The starting design is an 84-residue helical minibinder against SsrA-binding protein from Enterobacteriaceae.

Target sequence: MTKKKAHKPGSATIALNKRARHEYFIEEEFEAGLALQGWEVKSLRAGKANISDSYVLLRDGEAFLFGANITPMAVASTHVVCDPTRTRKLLLNQRELDSLYGRVNREGYTVVALSLYWKNAWCKVKIGVAKGKNSTINVQISKNANGRWIKHAS

Starting binder sequence: EEEEEGLTEEERKAQRNNMINQMKLLMRWYGSKFSKKTRKKFAKAIKKVKKEAEKPYTLEGFRELKKSYRKTMREFIAVVQKAQ

A model of the two together, with the target as the first chain:
Amino acid sequence: MTKKKAHKPGSATIALNKRARHEYFIEEEFEAGLALQGWEVKSLRAGKANISDSYVLLRDGEAFLFGANITPMAVASTHVVCDPTRTRKLLLNQRELDSLYGRVNREGYTVVALSLYWKNAWCKVKIGVAKGKNSTINVQISKNANGRWIKHAS
Amino acid sequence: EEEEEGLTEEERKAQRNNMINQMKLLMRWYGSKFSKKTRKKFAKAIKKVKKEAEKPYTLEGFRELKKSYRKTMREFIAVVQKAQ
């Protein structure tokens, strides 16, 4: 009798924002719940999610996962309107919300979505308070081999 | 090598529509708080996505559109956070 492993590390992860750590310095992470519809749960079980083009918006004392794609299953019910990119409410306690709002007041700070995963039966979003590496302007500055700064327009 | 390589034409169309819809939603939620300069940047960014949709598809072109969109959204989100 072999005890089955309770959970595989990879089976808990639904989606990663692979770009986030390249574009941002992550200062602090929070675990948020995600308000889902039934068809979305089925799609997440099948791994049909992409958060690389998502953003976290703070509005009116709440937080939202904006632009995350959850692709409907091919057999999704035709009785349900399935908007793959609907804005979804992030579920955080008031202390966490106050911290997020306070921390993003600082220049160059924002909140990014890092991963989606299952925790028991609940879908969670790891979000991070982050500072953009090029947060202030569309101009990138780098040094060439001679130590001279080079301006890049974007 | 990246997510864009495995996309069907229908998936790419959906991503372009998503880019436009997300920028429009930010304008609906926060547009009255945006400067004229920021509103013009939104309009240009939406037009860029629409113009890319009119061209023959290339993987390189779609990847470049995504990079441009992500950089633009990073800037818009920063402006949105300041408007709070």

The binder lies against the target with its first and third helices. Its Leu25, Leu26, Trp29, Met73 and Ile77 cover a patch of strands bearing the target's Tyr55, Leu57 and Phe66. Around this patch, binder Lys66 and Arg70 form salt bridges with target Asp53, while binder Gln22 and Gln84 hydrogen-bond to the target's backbone.

All structures here are models, and the binding effects estimated from them have not been tested by experiment. Each mutant is made from, and compared with, the best design so far, called the incumbent. Replacements are always in the binder.

## Mutant 1: Gln84 to Asn

Shortening the binder's last residue, Gln84, to Asn leaves predicted affinity about the same, and the incumbent stays. Gln84 hydrogen-bonds to the backbone of target Leu58, whereas Asn only grazes Leu58 and Tyr101. A new hydrogen bond from binder Gln81 to the backbone of target Val56 may offset the loss.

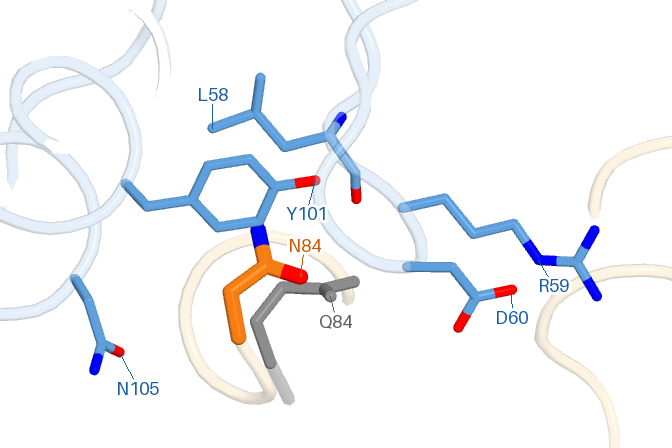
Gln84 to Asn, with the old side chain gray, the new one orange and target residues, including Leu58 and Tyr101, blue. Here and below, any dashes link polar atoms that lie close in one sampled model; the text follows the consensus of the predictions, so the two can differ.

## Mutant 2: Ile77 to Trp

With Ile77 to Trp in helix 3, predicted affinity falls sharply, so Ile stays. Ile77 rests against target Tyr55 and Leu57, but the mutant cannot be placed reliably on the target. The large indole ring probably does not fit where a compact, branched side chain does.

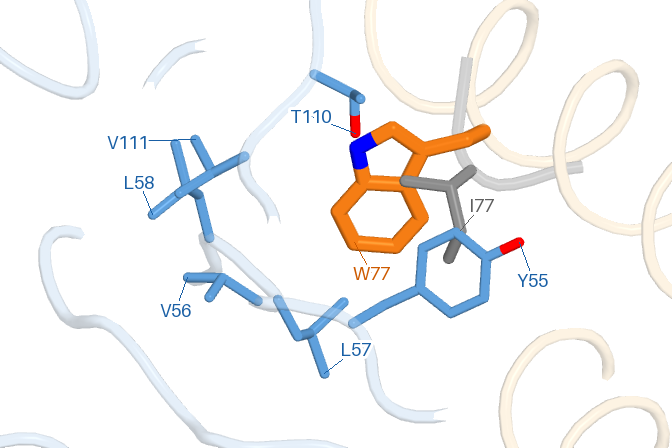
Ile77 to Trp beside target Tyr55, Val56 and Leu57.

## Mutant 3: positions 15, 30 and 71

Combining Gln15 to Tyr and Tyr30 to Leu in helix 1 with Lys71 to Leu in helix 3 gives a much poorer predicted binder, which is dropped. Of the original residues, only Tyr30 has a steady contact, against target Arg59. Losing that ring may matter, but the mutant has no dependable pose and the cause cannot be assigned.

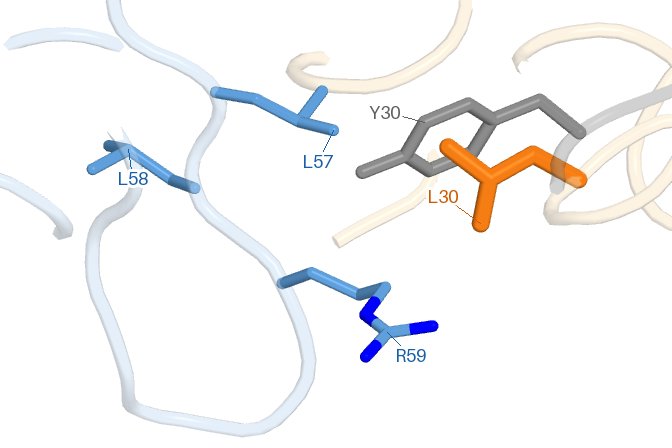
Tyr30 to Leu near target Leu57, Leu58 and Arg59.

## Mutant 4: Gln81 to Asn

Gln81 to Asn, near the end of helix 3, is predicted to be helpful, and this mutant becomes the incumbent. Asn keeps the packing against target Leu58 and adds hydrogen bonds to the backbone of Val56 and Leu58. Being one methylene shorter seems to put the amide in register with that strand. Nearby packing also adjusts: target Leu57 gains binder Tyr30 and Val80 as partners and loses Ile77.

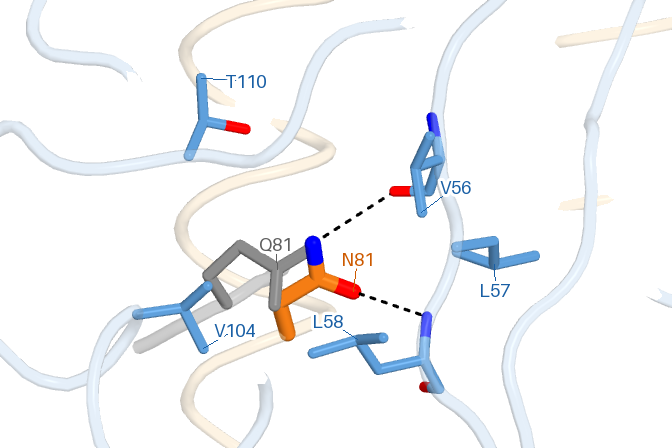
Gln81 to Asn alongside target Val56, Leu57 and Leu58.

## Mutant 5: Glu75 to Lys

Reversing a charge in helix 3, Glu75 to Lys, is predicted to be harmless but brings no gain and is not kept. Neither side chain makes lasting contact with the target, which likely explains the indifference.

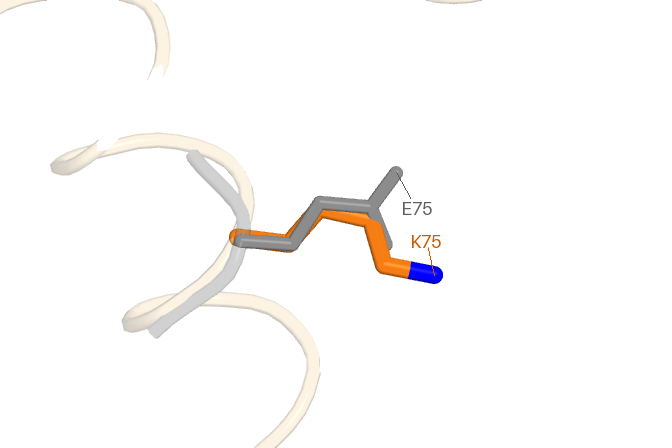
Glu75 to Lys, with no target residue near enough to draw.

## Mutant 6: Arg70 to Ile

The mutant carrying Arg70 to Ile in helix 3 ranks far lower and is set aside. Arg70 forms a salt bridge with target Asp53 and lies against target Arg19 despite their shared charge. Ile only brushes target Arg19 and Tyr55, and binder Val80 and Gln84 lose contacts too. Arginine's reach and salt bridge apparently outweigh any repulsion.

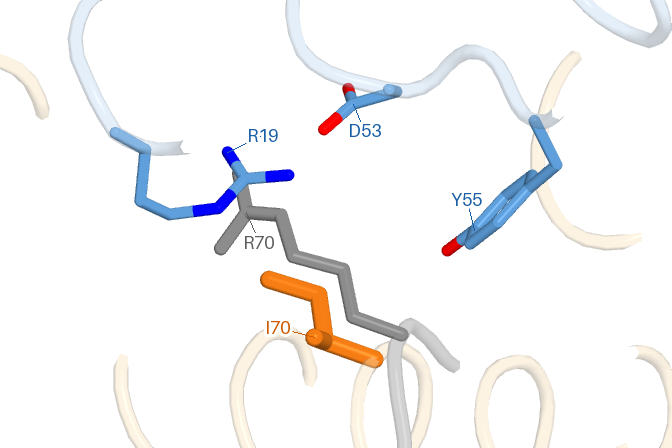
Arg70 to Ile among target Arg19, Asp53 and Tyr55.

## Mutant 7: positions 3, 30 and 66

Together, Glu3 to Arg, Tyr30 to Arg and Lys66 to His are predicted to be very harmful, and none is kept. In the binder's opening loop, Arg3 gives up the salt bridge that the incumbent's Glu3 makes with target Arg19. His66 trades a salt bridge with target Asp53 for a hydrogen bond and packing. Arg30 loses contact with target Leu57 and puts a positive charge beside Arg59. Poorer charge matching is a plausible cause, despite a new salt bridge from binder Arg70 to target Glu23, but no single replacement can be blamed.

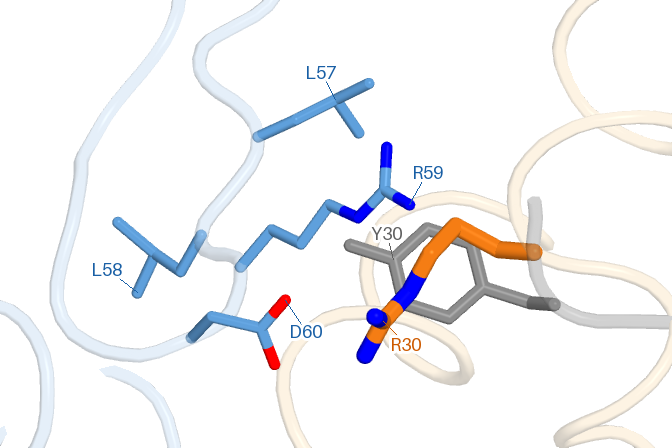
Tyr30 to Arg near target Leu57, Arg59 and Asp60.

## Mutant 8: positions 70, 77 and 81

Predicted affinity falls steeply when Arg70 to Trp, Ile77 to Leu and Asn81 to Trp are combined in helix 3, so the incumbent stands. No reliable pose emerges. The mutant removes the side chains that bond to target Asp53 and to the backbone of Val56 and Leu58, and reshapes the one against Tyr55. These losses or the added bulk could be responsible.

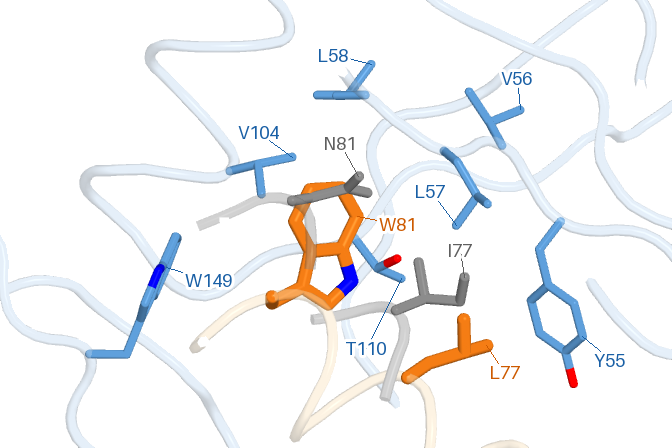
Asn81 to Trp and Ile77 to Leu beside target Tyr55 through Leu58.

## Mutant 9: Met73 to Trp

Met73 to Trp in helix 3 is far inferior by the score and is discarded. Both side chains lie against target Tyr55 and Phe66, but with Trp the binder shifts. Helix 1 gains contacts with target Thr85 and Phe64, while the losses include binder Asn81's hydrogen bond to target Val56 and binder Val80's packing against target Leu57. A rigid ring seems to displace the binder where flexible Met fits.

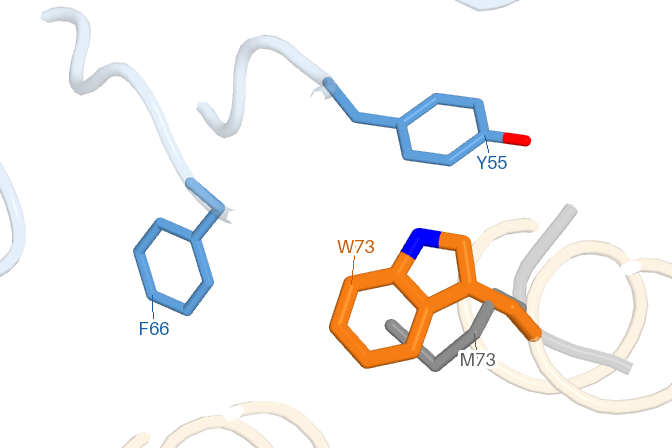
Met73 to Trp with target Tyr55 and Phe66.

## Mutant 10: positions 30, 66 and 74

The combination of Tyr30 to His, Lys66 to Pro and Arg74 to Lys ranks much lower and is dropped. In the incumbent, Tyr30 touches target Leu57 and Arg59, Lys66 pairs with target Asp53, and Arg74 has a salt bridge to target Glu23 and a hydrogen bond to target Tyr24. Proline may also distort helix 3, but with no trustworthy pose for the mutant, the cause stays open.

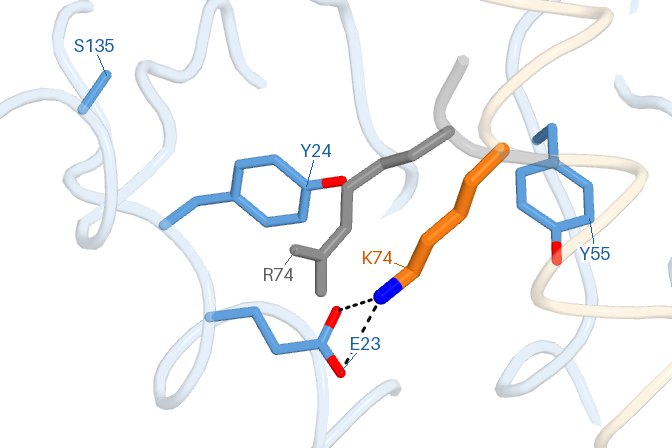
Arg74 to Lys near target Glu23, Tyr24 and Tyr55.

## Mutant 11: Trp29 to Glu

Predicted affinity rises with Trp29 to Glu in helix 1, making this the new incumbent. Trp lies against target Leu57, Arg59 and Thr87, whereas Glu has no steady partner. The only contact gained is between binder Asn81 and target Leu57, so contacts do not readily explain the result. A negative charge may suit the neighborhood of target Arg59, or less bulk may let the helices settle.

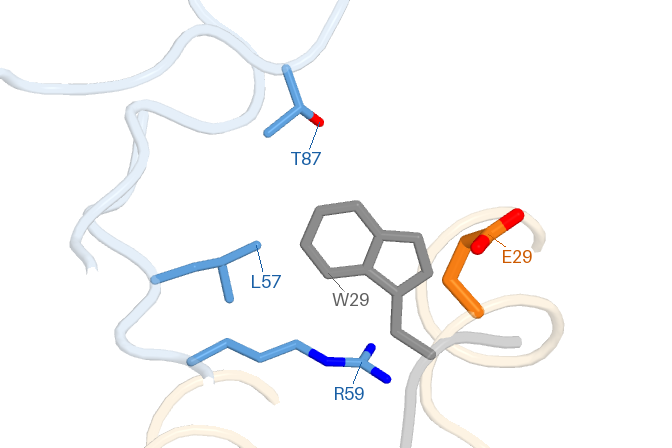
Trp29 to Glu near target Leu57, Arg59 and Thr87.

## Mutant 12: positions 25, 30 and 84

Leu25 to Arg, Tyr30 to Met and Gln84 to Asn together yield a better predicted binder, and all three carry forward. In helix 1, Arg25 keeps leucine's packing against target Phe66 and adds a salt bridge to Asp83 and a hydrogen bond to Thr85, a pattern suited to a hydrocarbon stem with a charged tip. Met30 still touches target Arg59 but not Leu57. Gln84 has no steady contact by this stage, whereas Asn84 rests on target Tyr101.

Binder Glu29 also gains a hydrogen bond to target Thr87, while binder Glu3 and Lys66 lose their salt bridges. The credit cannot be divided among the replacements.

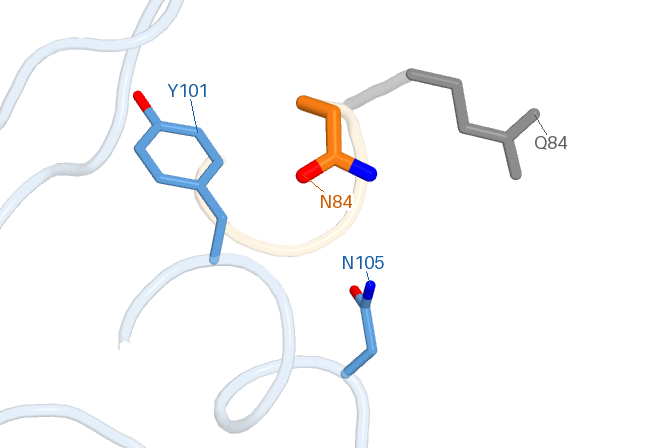
Gln84 to Asn beside target Tyr101 and Asn105.

## Mutant 13: Ala78 to His

Ala78 to His in helix 3 ranks about level with the incumbent and is not adopted. Ala has no lasting contact, and His only skims target Val104 and Tyr109, probably too lightly to matter. Binder Asn84 gains a hydrogen bond to the backbone of target Asp60, without evident benefit.

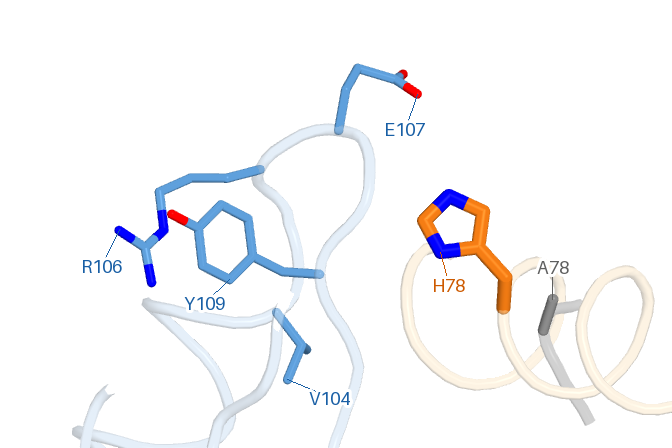
Ala78 to His near target Val104 and Tyr109.

## Mutant 14: Lys33 to Leu

Changing Lys33 to Leu in helix 1 hardly moves predicted affinity, so Lys remains. Its salt bridge with target Asp60 disappears, and Leu finds no partner. The bridge may be worth little, as is common near solvent, or a new hydrogen bond from binder Asn84 to the backbone of Asp60 may compensate.

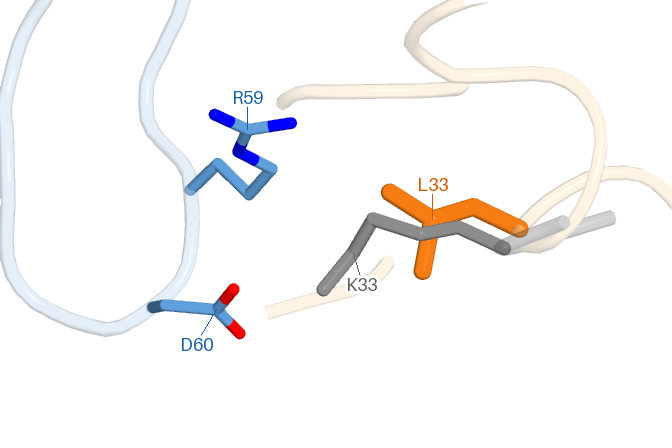
Lys33 to Leu beside target Arg59 and Asp60.

## Mutant 15: Lys33 to His

Lys33 to His is predicted to be harmless, with no gain to unseat the incumbent. His makes only glancing contact with target Arg59 and Asp60, while binder Lys82 gains a hydrogen bond to the backbone of target Arg106. Both replacements at position 33 suggest that its salt bridge is dispensable.

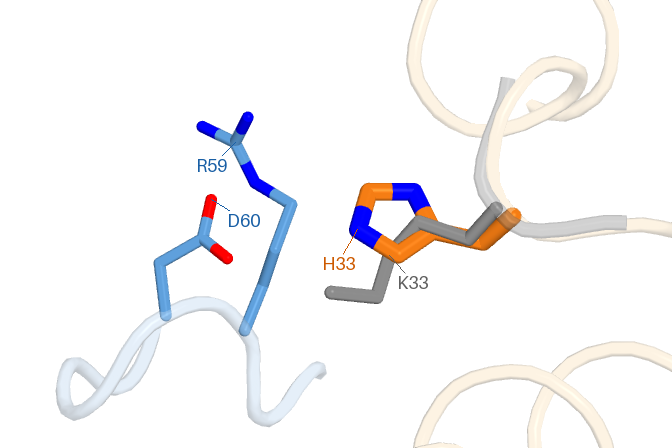
Lys33 to His near target Arg59 and Asp60, with the old binder laid onto the new pose.

## Mutant 16: Arg25 to Asp

With Arg25 to Asp, predicted affinity falls, and Arg is retained. Asp still touches target Phe66 but loses the salt bridge to Asp83 and the hydrogen bond to Thr85. This single replacement suggests that the site prefers a long, positive side chain to a short one sharing the charge of target Asp83.

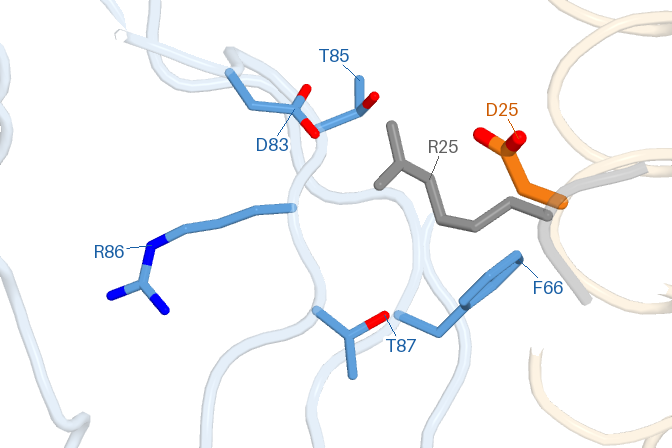
Arg25 to Asp among target Phe66, Asp83 and Thr85.

## Mutant 17: positions 25, 29 and 70

The mutant joining Arg25 to Ile, Glu29 to Phe and Arg70 to Glu is greatly inferior by the score and is rejected. Its placement on the target is uncertain. Ile and Phe cannot reproduce the polar bonds to target Asp83, Thr85 and Thr87, and Glu70 would face the like charge of target Asp53. Any of these could contribute.

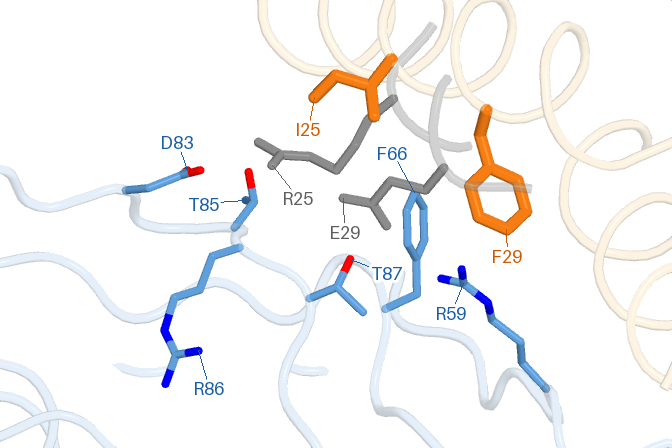
Arg25 to Ile and Glu29 to Phe near target Phe66, Asp83 and Thr87, with the mutant laid onto the earlier design's pose.

## Mutant 18: Lys82 to Arg

Lys82 to Arg, late in helix 3, leaves the ranking essentially unchanged and is not kept. Lys rests against target Asn105, while Arg just grazes Val104 and Asn105. The charge is preserved, and this peripheral contact probably counts for little.

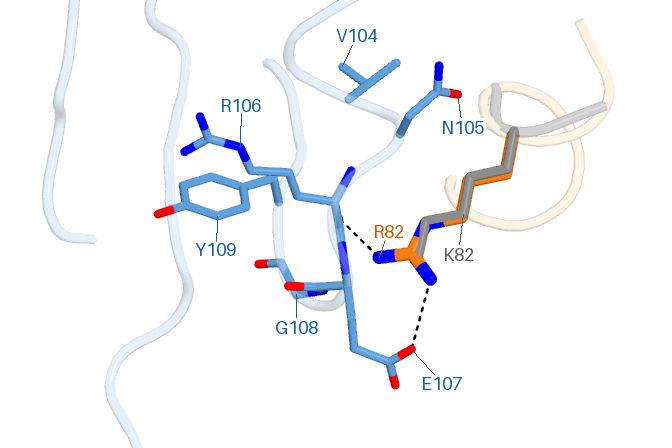
Lys82 to Arg near target Val104, Asn105 and Arg106.

## The final design

The best design overall is mutant 12, a far better predicted binder than the start, with a confidently modeled interface. It carries Leu25 to Arg, Trp29 to Glu, Tyr30 to Met, Gln81 to Asn and Gln84 to Asn.

Final binder sequence: EEEEEGLTEEERKAQRNNMINQMKRLMREMGSKFSKKTRKKFAKAIKKVKKEAEKPYTLEGFRELKKSYRKTMREFIAVVNKAN

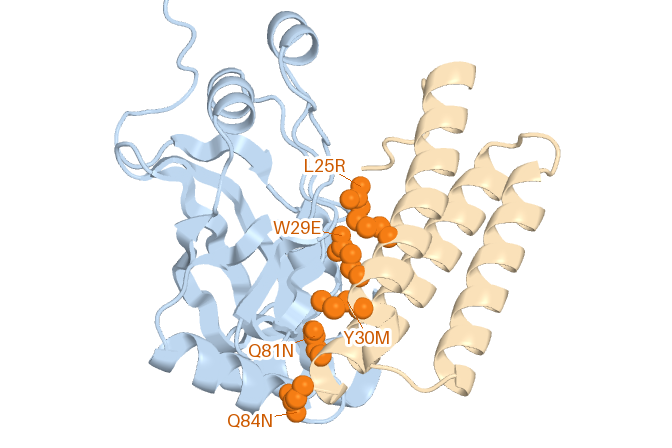
The final complex, with the target pale blue, the binder pale orange and side chains that differ from the start as orange spheres.

## What this target wants

The predictions favor medium-sized hydrophobic side chains over target Tyr55, Leu57 and Phe66, supplied here by binder Leu26, Met73, Ile77 and Val80. Around them, they favor polar groups of matching length and charge. Binder Asn81 offers a short amide to the backbone of target Val56 and Leu58, Arg70 reaches target Asp53, and Arg25 spans target Phe66, Asp83 and Thr85. Binder Gln22 and Arg74 also make polar contacts, though neither is tested alone.

At binder position 29, Glu is preferred to Trp, while Met30 and Asn84 fit without a demonstrated benefit of their own. Positions 33, 75, 78 and 82 tolerate the replacements tried but gain nothing. The predictions argue against crowding binder positions 73 or 77 with Trp, trading Arg70 for a short hydrophobic side chain, or placing Asp at position 25.